Questions put to an antibody on a toxin surface rich in lysine and arginine

The surface in question carries many lysines and arginines. Strands run through its middle, a helix borders one side, and loops close the rim. It belongs to a RelE/ParE family toxin of a type II toxin-antitoxin system, from Chroococcales, and the sequence shown may be only one domain of it. In such systems a partner antitoxin normally holds the toxin in check. The binder covering this surface is an antibody Fv, a heavy and a light variable domain. The structures and the outcomes of all trials below are computed, not measured.

Target: MTYKVRLTAKANKVYSEADPILKKKIAKCLKLLQETPKNYPQIKALKGEFAGKYRFRVGDYRVIYTVDDSQSQVIVLLIEHRNQAYRQ
Starting binder: VH: EVQLEESGPELVRPGTSVKISCKASGYTFAIYAIGWVKQRPGHGFEWIGDIDPAIDSVTNNEKFRGKAILTADTSSSTAYMQLSSLTSEDSAVYFCAREDGSIDALDYWGQGTSVTVSS VL: DIVLTQAAFSNPVTLGASASISCRSSKSLLESDGDNYLYWYLQKPGQSPQLLIYQASNRFSGAPDRFSGSGSGTDFTLRISRVEAEDVGVYYCAQEYSYPVTFGGGTKLEIK

Predicted complex (target, then binder):
């Protein structure tokens, strides 16, 4: 099963402005999310304020997203550095 | 069973380089990250960095930037760490460990590689 | 960098009794995702570390059920019920809340 991956405007801004090395890493993450958005070693199901969301580990960055199985869709909400991710 | 087998002990001279290998078995190598940790007697553990073959990503502790170069060969299921410009401060036991990103932990560790730098 | 503080030695315990090992963090390790990014490792003499507890309180596969973790924020405890001779070693806490990953200095379990 293949999921359609979409980015929010906020996440897309980070992705589009990323340097070439980081952009390539994120692109590989997005490709993996098309195939297996829930069950992969870099994926964690989040709790607390982020309940119902997932995180994919991209080096020292985190890609935070939701999965809609009924529409086969992944929505990437945030792309942030680990030391700043999840901060309120 | 998950196993990480590191290369044997190294006795080397200052100013040279050494390359430590970490051969993985018992799981799909390409989809997990490998972390590297330094242990010196009386100094505890220091995290060096990790390598994630699935996304071609290396993360370094800034203290080791330029000192340690992390690579991986998925065809041989082997991770490597090269230490350059060796000094006595680099004499330590170096561990590789598998990173499980679902729990953000170093879950399985190699047996360690002793590096001794002496003139 | 986040500093994790441990006493170098535990209070001595007899075999079969309970032991507690503390770890104090210089910053809160509780993330808004609901987890404390605190980990416990055991290094037995002459061996590599083994993961016991992940995210403060979850027992890793293969860790004996007499090991339990508790605490949140800055103060964490590893509890060992019914201490056995094989539990001898140095217990390290580690954090992955913020890079770089850091480790405590280790606490040696003493049996009297």
């Amino acid at each position: 099963m293949t999921y359609k991956v979409r980015l929010t405007a906020k996440a897309n801004k980070v992705y589009s402005e990323a340097d070439p090395i980081l952009k390539k890493k994120i692109a590989k993450c997005l490709k993996l999310l098309q195939e297996t958005p829930k069950n992969y070693p870099q994926i964690k199901a989040l709790k607390g304020e982020f309940a119902g969301k997932y995180r994919f580990r991209v080096g020292d960055y985190r890609v935070i997203y939701t999965v809609d199985d009924s529409q086969s869709q992944v929505i990437v909400l945030l792309i942030e550095h680990r030391n700043q991710a999840y901060r309120q | 069973e998950v196993q990480l087998e590191e290369s044997g002990p190294e006795l080397v001279r200052p100013g040279t380089s050494v390359k430590i290998s970490c051969k993985a078995s018992g799981y799909t190598f390409a989809i997990y990250a490998i972390g590297w940790v330094k242990q010196r007697p009386g100094h505890g553990f220091e995290w060096i960095g990790d390598i994630d073959p699935a996304i071609d990503s290396v993360t370094n502790n800034e203290k080791f930037r330029g000192k340690a170069i992390l690579t991986a060969d998925t065809s041989s299921s082997t991770a490597y760490m090269q230490l350059s410009s060796l000094t006595s401060e680099d004499s330590a036991v170096y561990f590789c460990a598998r990173e499980d990103g679902s729990i953000d932990a170093l879950d399985y560790w190699g047996q360690g590689t002793s590096v001794t730098v002496s003139s | 960098d986040i500093v994790l503080t441990q006493a170098a030695f535990s209070n001595p315990v007899t075999l079969g009794a309970s032991a507690s090992i503390s770890c104090r963090s210089s910053k809160s390790l509780l993330e808004s995702d609901g987890d404390n990014y605190l980990y416990w490792y055991l290094q037995k003499p002459g061996q590599s570390p083994q993961l016991l507890i992940y995210q403060a309180s979850n027992r890793f596969s293969g860790a004996p059920d007499r090991f339990s973790g508790s605490g949140s924020g800055t103060d964490f405890t590893l509890r060992i019920s019914r201490v056995e001779a094989e539990d001898v070693g140095v217990y390290y806490c580690a954090q992955e809340y913020s890079y770089p990953v850091t480790f405590g200095g280790g606490t040696k379990l003493e049996i009297k």

Binder residues carry the prefix H: or L: for their chain, and residues without a prefix belong to the target. Numbers simply count along each chain. The binder meets the target through its CDR loops, named H1 to H3 and L1 to L3. At the start, acidic residues do much of the work: H:Asp50, H:Glu99 and H:Asp104 form salt bridges with Arg57, H:Asp56 pairs with Lys28, and L:Asp33 and L:Asp35 pair with Lys44. Each trial changes the parent, meaning the best design so far, and is compared with it.

What happens when an aromatic residue in H1 becomes a charged one, H:Tyr32→Arg? The modelled interaction gets much weaker, so the parent stays. H:Tyr32 rests against Pro41 in the parent, while the mutated complex settles into no clear arrangement. A likely reason is that arginine gives up a flat aromatic ring suited to proline and adds positive charge to a surface that already has plenty.

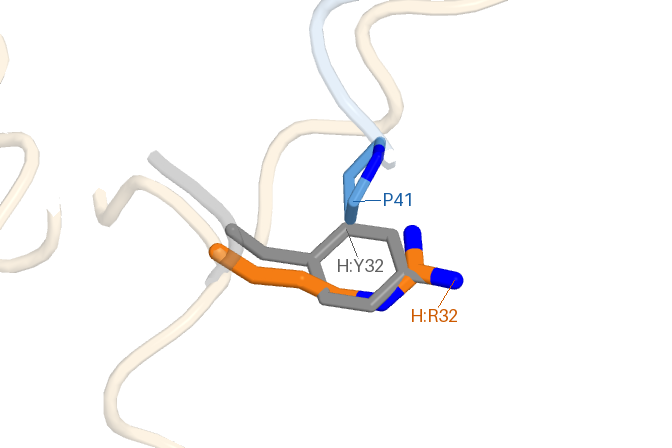
H:Tyr32→Arg beside Pro41, with the old side chain in gray, the new one orange and the target's residue blue. The close-ups each come from a single predicted structure, whose polar contacts are dashed; only those that persist from model to model count as bonds in the text.

Does an acid in H2 need its charge, or will its close relative do, as in H:Asp56→Asn? The mutation is predicted to be harmful, and the parent is kept. H:Asp56 forms a salt bridge with Lys28, whereas asparagine only grazes Lys25 and Lys28. The two side chains are nearly the same size, so the lost negative charge is the probable cause.

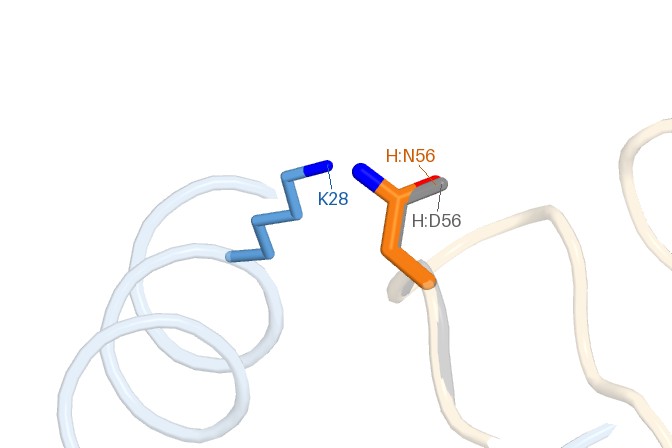
H:Asp56→Asn next to Lys28.

What if an acid in L1 is cut back to a methyl group, L:Asp35→Ala? Predicted affinity falls a long way, and the parent is unchanged. L:Asp35 bridges to both Lys44 and Lys47, and after the mutation the model offers no arrangement it can stand behind. Alanine has no charge to offer two lysines, which probably accounts for much of the loss.

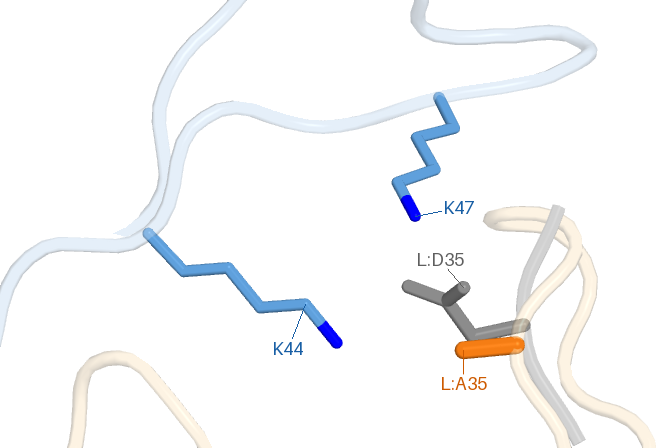
L:Asp35→Ala near Lys44 and Lys47.

Could an aromatic ring replace another acid in L1, L:Glu31→Tyr? The predicted effect is strongly negative, and the parent holds. L:Glu31 lies against Tyr86 and forms a salt bridge with Arg87; with tyrosine, no trustworthy placement emerges. Tyrosine might have suited Tyr86, but it cannot replace the negative charge facing Arg87, and that may be what counts.

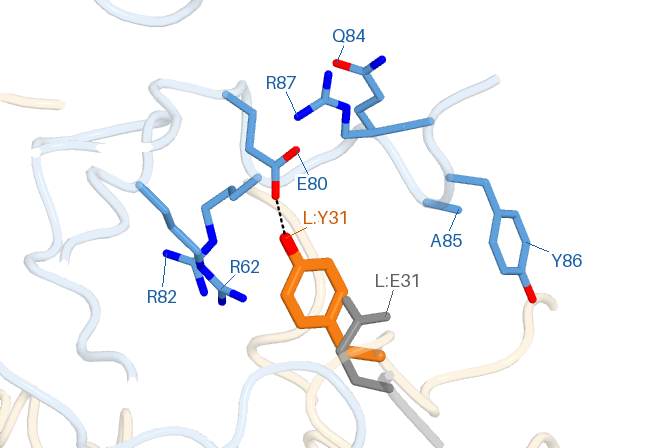
L:Glu31→Tyr among Arg62, Glu80, Arg82, Gln84, Ala85, Tyr86 and Arg87.

What do three mutations do together: H:Ala54→Arg in H2, L:Tyr37→Ile in L1 and L:Tyr99→Arg in L3? As a set they are predicted to be harmful, and none is kept. H:Arg54 rests on Leu32 and Tyr40, where alanine hardly reaches. L:Ile37 loses the hydrogen bond to Lys44, and L:Arg99 pairs with Asp60 but brings its positive charge close to Arg57. The salt bridge from H:Asp50 to Arg57 also disappears. Repulsion between like charges may contribute, though the trial cannot divide the blame.

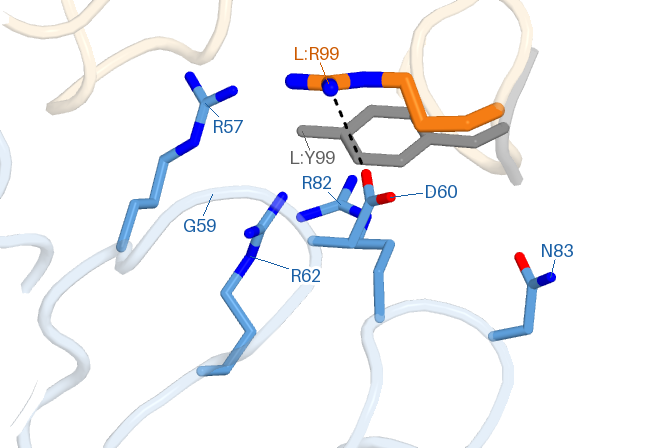
L:Tyr99→Arg, one of the three mutations, near Arg57, Gly59, Asp60, Arg62, Arg82 and Asn83.

Is a larger aromatic ring an advantage in L1, as in L:Tyr37→Trp? The modelled interaction gets weaker, and the parent remains. L:Tyr37 makes a hydrogen bond to Lys44, while the tryptophan lies against Arg82 instead. H:Asp104 picks up a salt bridge with Lys44, but L:Asp33 loses its contacts with Leu46 and Lys47. The extra bulk, without tyrosine's hydroxyl, seems a poor exchange beside this lysine.

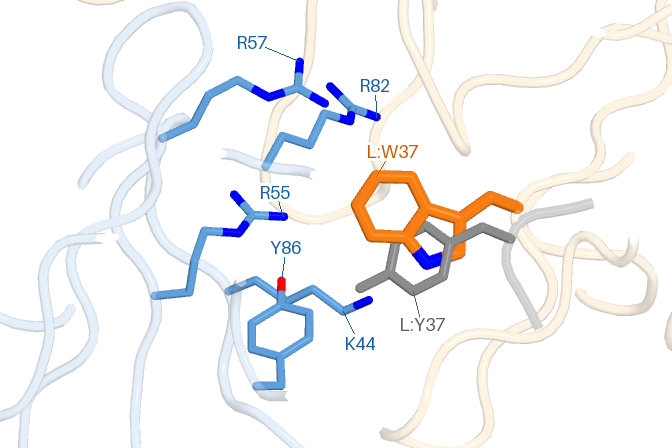
L:Tyr37→Trp around Lys44, Arg55, Arg57, Arg82 and Tyr86.

Would a greasy side chain help in L3, L:Ser98→Ile? The mutation is predicted to be harmless but no gain, so the parent is not replaced. L:Ser98 only brushes Asn83, and isoleucine rests on it more fully. H:Ile55 also reaches Phe56, yet L:Asp33, L:Tyr97 and L:Tyr99 each lose a contact. The gains and losses may roughly cancel.

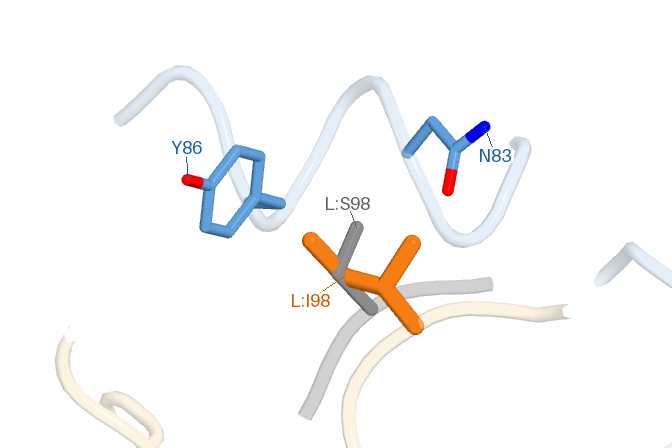
L:Ser98→Ile close to Asn83 and Tyr86.

How much room is there for a slightly larger polar side chain in H2, H:Ser57→Asn? Predicted affinity falls, and serine stays in the parent. The contacts at this position look the same before and after: a hydrogen bond to Lys25 and contact along its side chain. What changes is nearby, where H:Ile55 no longer rests on Lys28. The added size may disturb that neighbor, but the contacts do not settle the matter.

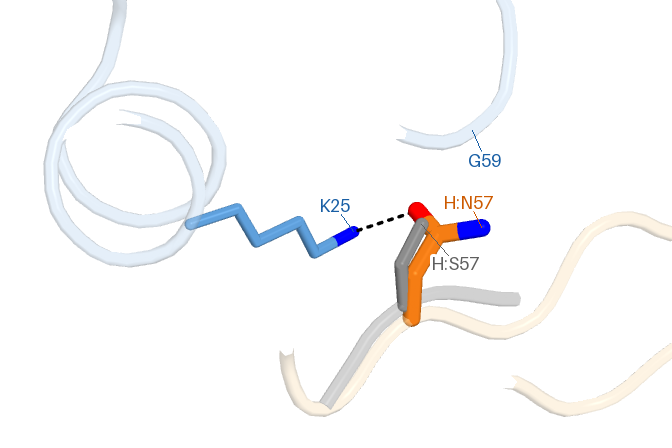
H:Ser57→Asn beside Lys25 and Gly59.

What if a large aromatic residue in L3 shrinks to a small polar one, L:Tyr99→Ser? The modelled interaction gets stronger, and L:Ser99 joins the parent. L:Tyr99 makes hydrogen bonds to Arg57 and Arg62 and rests on Asp60 and Arg82. Serine gives up the arginine hydrogen bonds, makes one to Asp60, still touches Arg82 and keeps its backbone hydrogen bond to Asn83. L:Tyr97 loses its contact with Arg87. A small polar group evidently suffices in the model, but the contacts do not show why it does better.

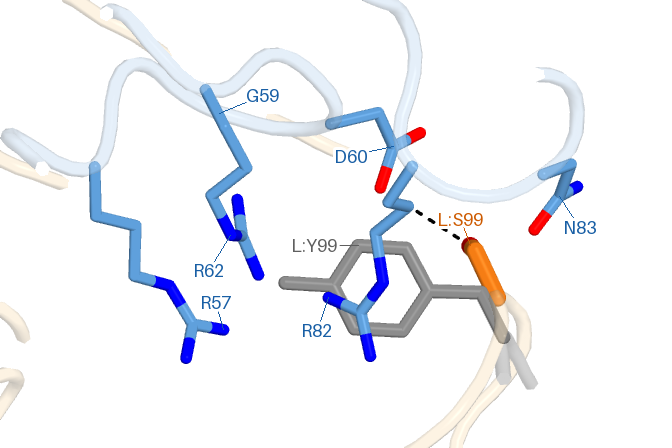
L:Tyr99→Ser amid Arg57, Gly59, Asp60, Arg62, Arg82 and Asn83.

Can a longer neutral side chain stand in for the acid in H2, H:Asp56→Gln? The predicted effect is negative, and the parent keeps its aspartate. Glutamine does reach Lys28, with a hydrogen bond and contact along the side chain, and L:Tyr97 gains contacts with Arg87. The salt bridge to Lys28 is gone, however. As with asparagine here, losing the negative charge is the likeliest explanation.

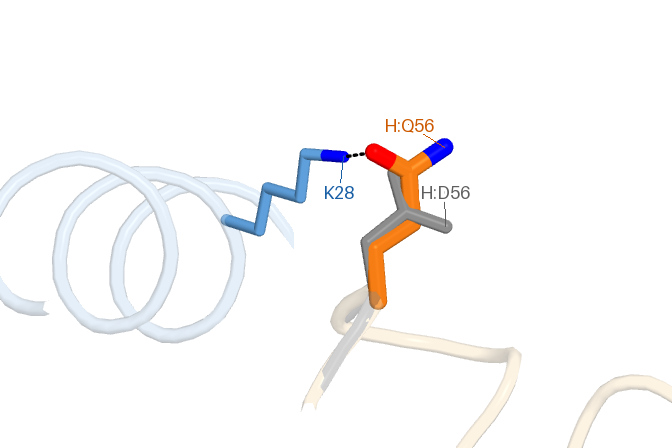
H:Asp56→Gln facing Lys28.

What does more aromatic surface bring: H:Ile55→Trp in H2, L:Glu31→Phe in L1 and L:Ser99→Tyr in L3, all at once? The set is predicted to be very harmful, and the parent is untouched. In the parent, H:Ile55 rests on Lys28 and Val58, L:Glu31 lies against Tyr86, and L:Ser99 contacts Asp60, Arg82 and Asn83. With all three mutations, the model finds no reliable arrangement for any of these positions. Added bulk may crowd the interface, but which mutation matters most is unknown.

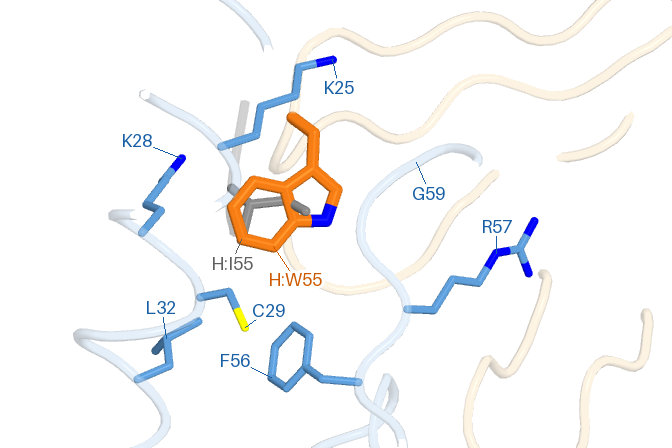
H:Ile55→Trp, one of the three mutations, with Lys25, Lys28, Cys29, Leu32, Phe56, Arg57 and Gly59.

How does the design take H:Asp52→Asn and H:Ser57→Tyr in H2 together with L:Asp35→Glu in L1? Predicted affinity drops sharply, and the parent stands. H:Asp52 only grazes Gln42 and Arg57, H:Ser57 contacts Lys25, and L:Asp35 bridges to Lys44 and Lys47. None of the replacements has a dependable placement. The set removes one charge, adds one large ring and lengthens one acid, and the result cannot be pinned on any of them.

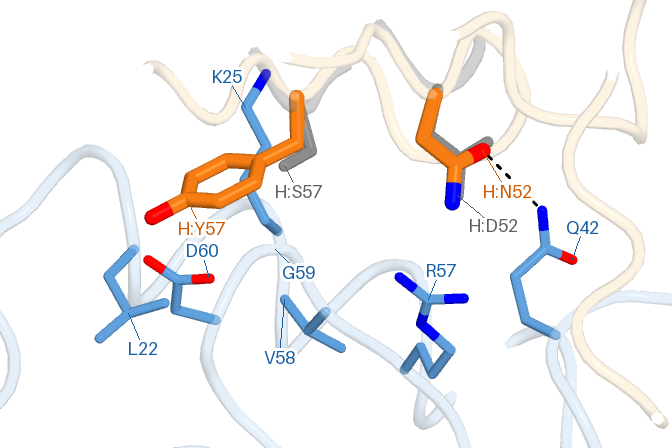
H:Ser57→Tyr and H:Asp52→Asn, with Leu22, Lys25, Gln42, Arg57, Val58, Gly59 and Asp60.

Can a glycine in H3 become a proline, H:Gly101→Pro? The modelled interaction gets much weaker, so glycine remains. Through its backbone, H:Gly101 makes hydrogen bonds to the backbone of Pro41 and to Arg55. With proline, no clear arrangement survives. Proline's backbone is far more rigid than glycine's, which is a probable reason at a position that works entirely through its backbone.

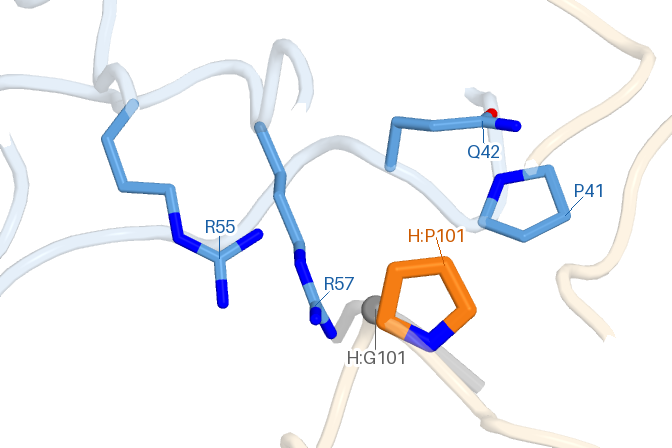
H:Gly101→Pro near Pro41, Gln42, Arg55 and Arg57.

What can an aromatic residue do in L2, a loop that has hardly been involved, with L:Gln55→Tyr? The mutation is predicted to be helpful, and L:Tyr55 enters the parent alongside L:Ser99. Glutamine only skims Lys44, while tyrosine makes a hydrogen bond to it and rests against it. L:Ser32 and L:Tyr97 also gain hydrogen bonds, to Glu49 and Arg87, although H:Asp50 loses its salt bridge with Arg57. Tyrosine's ring and hydroxyl together probably suit the long, charged lysine.

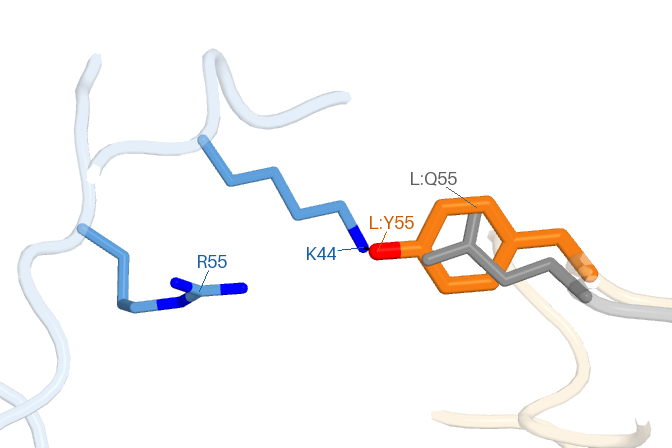
L:Gln55→Tyr by Lys44 and Arg55.

Does an acid that scarcely contacts the target matter, if H:Asp52→Gly removes its side chain? It does in the model: predicted affinity falls steeply, and the parent keeps H:Asp52. This aspartate only grazes Gln42 and Arg57, and once it is glycine the complex has no convincing arrangement. Losing a negative charge near Arg57 may explain part of this, even without a salt bridge there.

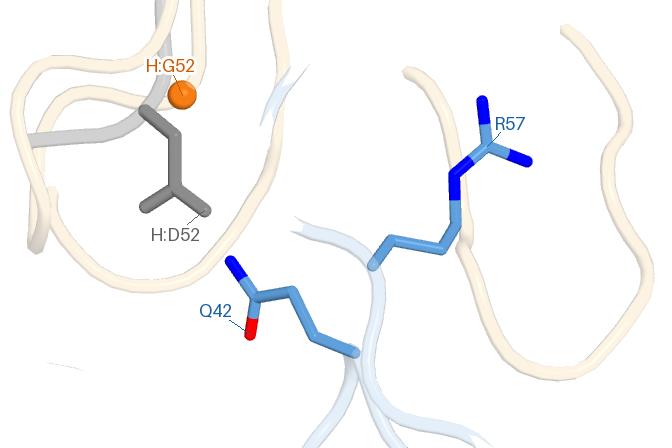
H:Asp52→Gly near Gln42 and Arg57.

What comes of H:Ile31→Arg in H1, H:Asp100→Val in H3 and L:Glu96→Asn in L3, made together? The predicted effect is positive, and all three pass into the parent. H:Arg31 still rests on Tyr40 and Pro41, and its side chain adds a hydrogen bond to the backbone of Asn39. H:Val100 makes only light contact with Pro41 and Gln42. L:Asn96 loses salt bridges with Arg57 and Arg82 but makes hydrogen bonds to Arg82. H:Asp50 regains its salt bridge with Arg57, while H:Ser57 loses its hydrogen bond to Lys25. The added polar contact of H:Arg31 may help, but the gain belongs to the set.

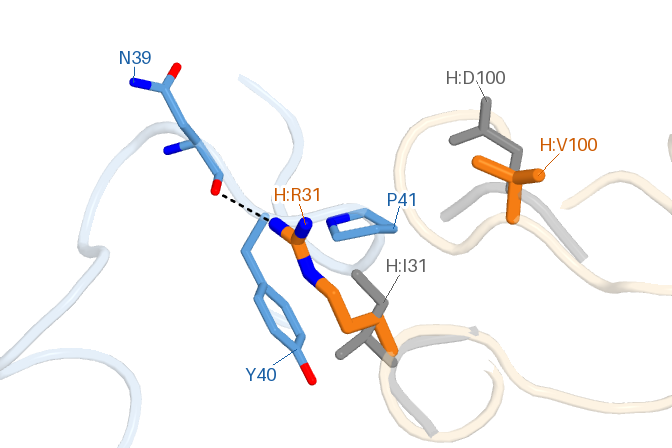
H:Ile31→Arg and H:Asp100→Val, with Asn39, Tyr40 and Pro41.

Would a long charged side chain improve on a serine in H3, H:Ser102→Arg? The modelled interaction stays about level, so the parent keeps serine. The backbone hydrogen bond with Pro41 survives, and the arginine side chain adds a hydrogen bond to the backbone of Tyr40 and contact with Ile43. L:Asp35 regains Lys47, while L:Tyr97 loses a backbone hydrogen bond to Arg82. Why the richer contacts bring no gain is not clear from the structure.

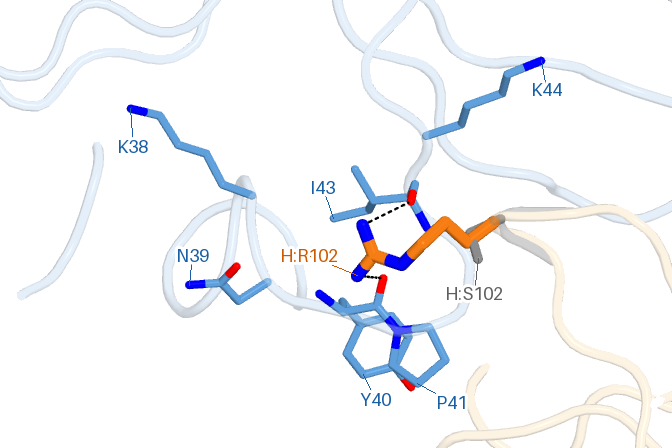
H:Ser102→Arg among Lys38, Asn39, Tyr40, Pro41, Ile43 and Lys44.

And what of H:Ser57→Gln in H2, H:Ser102→Tyr in H3 and L:Lys27→Leu in L1 as a set? They are predicted to be very harmful together, and the parent stays as it is. On paper the contacts improve: H:Gln57 makes a hydrogen bond to Lys25 and touches Gly59, and H:Tyr102 keeps its backbone bond with Pro41 while resting on Pro41 and Lys44. Position L:27 has no lasting target contact before or after. Nothing in these contacts explains the fall, nor which mutation causes it.

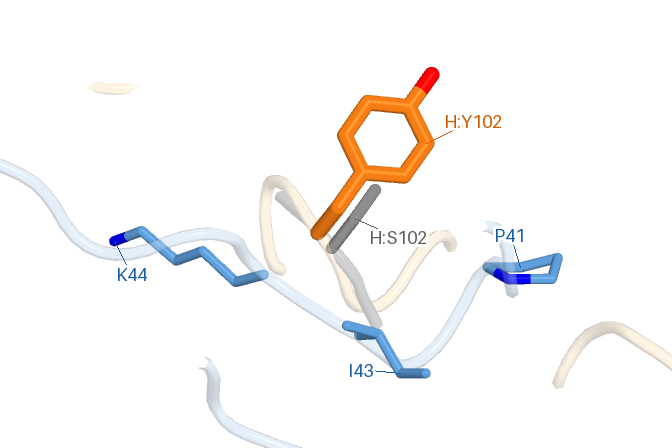
H:Ser102→Tyr, one of the three mutations, near Pro41, Ile43 and Lys44.

The best design overall is therefore the parent that carries H:Ile31→Arg, H:Asp100→Val, L:Gln55→Tyr, L:Glu96→Asn and L:Tyr99→Ser. Its predicted affinity is far above that of the starting binder.

Final binder: VH: EVQLEESGPELVRPGTSVKISCKASGYTFARYAIGWVKQRPGHGFEWIGDIDPAIDSVTNNEKFRGKAILTADTSSSTAYMQLSSLTSEDSAVYFCAREVGSIDALDYWGQGTSVTVSS VL: DIVLTQAAFSNPVTLGASASISCRSSKSLLESDGDNYLYWYLQKPGQSPQLLIYYASNRFSGAPDRFSGSGSGTDFTLRISRVEAEDVGVYYCAQNYSSPVTFGGGTKLEIK

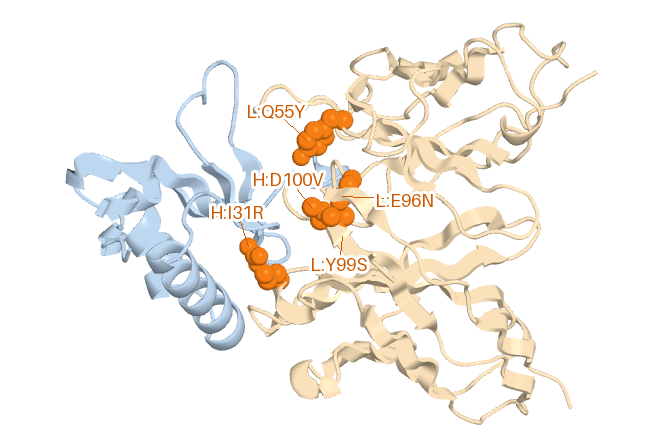
The whole final complex, with the target in pale blue, the binder in pale orange and the side chains that differ from the start as orange spheres.

What does this target want from a binder? Above all, the predictions favor negative charge facing its lysines and arginines. H:56 needs an acid for Lys28, since both neutral replacements do worse. Aspartate is also favored over glycine at H:52 and over alanine at L:35, and L:31 favors glutamate over tyrosine. H:Asp50, H:Glu99, H:Asp104 and L:Asp33 make salt bridges in the final model but were never tested by mutation. Not every acid is essential, since L:Glu96→Asn belongs to a set that helps.

Aromatic residues pay off at particular places: tyrosine at H:32 against Pro41, and at L:37 and L:55 beside Lys44. Elsewhere, small is safer. L:99 favors serine over tyrosine, and H:57 favors serine over asparagine. H:101 should stay glycine, not proline, because its backbone holds Pro41. At H:102, serine and arginine come out about equal. Arginine at H:31 looks promising, but it was only tried in company.

The things to avoid are neutralizing the acids that face lysine or arginine, adding bulk merely to gain contacts and, more tentatively because it was tried only within a set, placing positive charge near Arg57. Several mutations here touch more of the target and still fare no better in the predictions.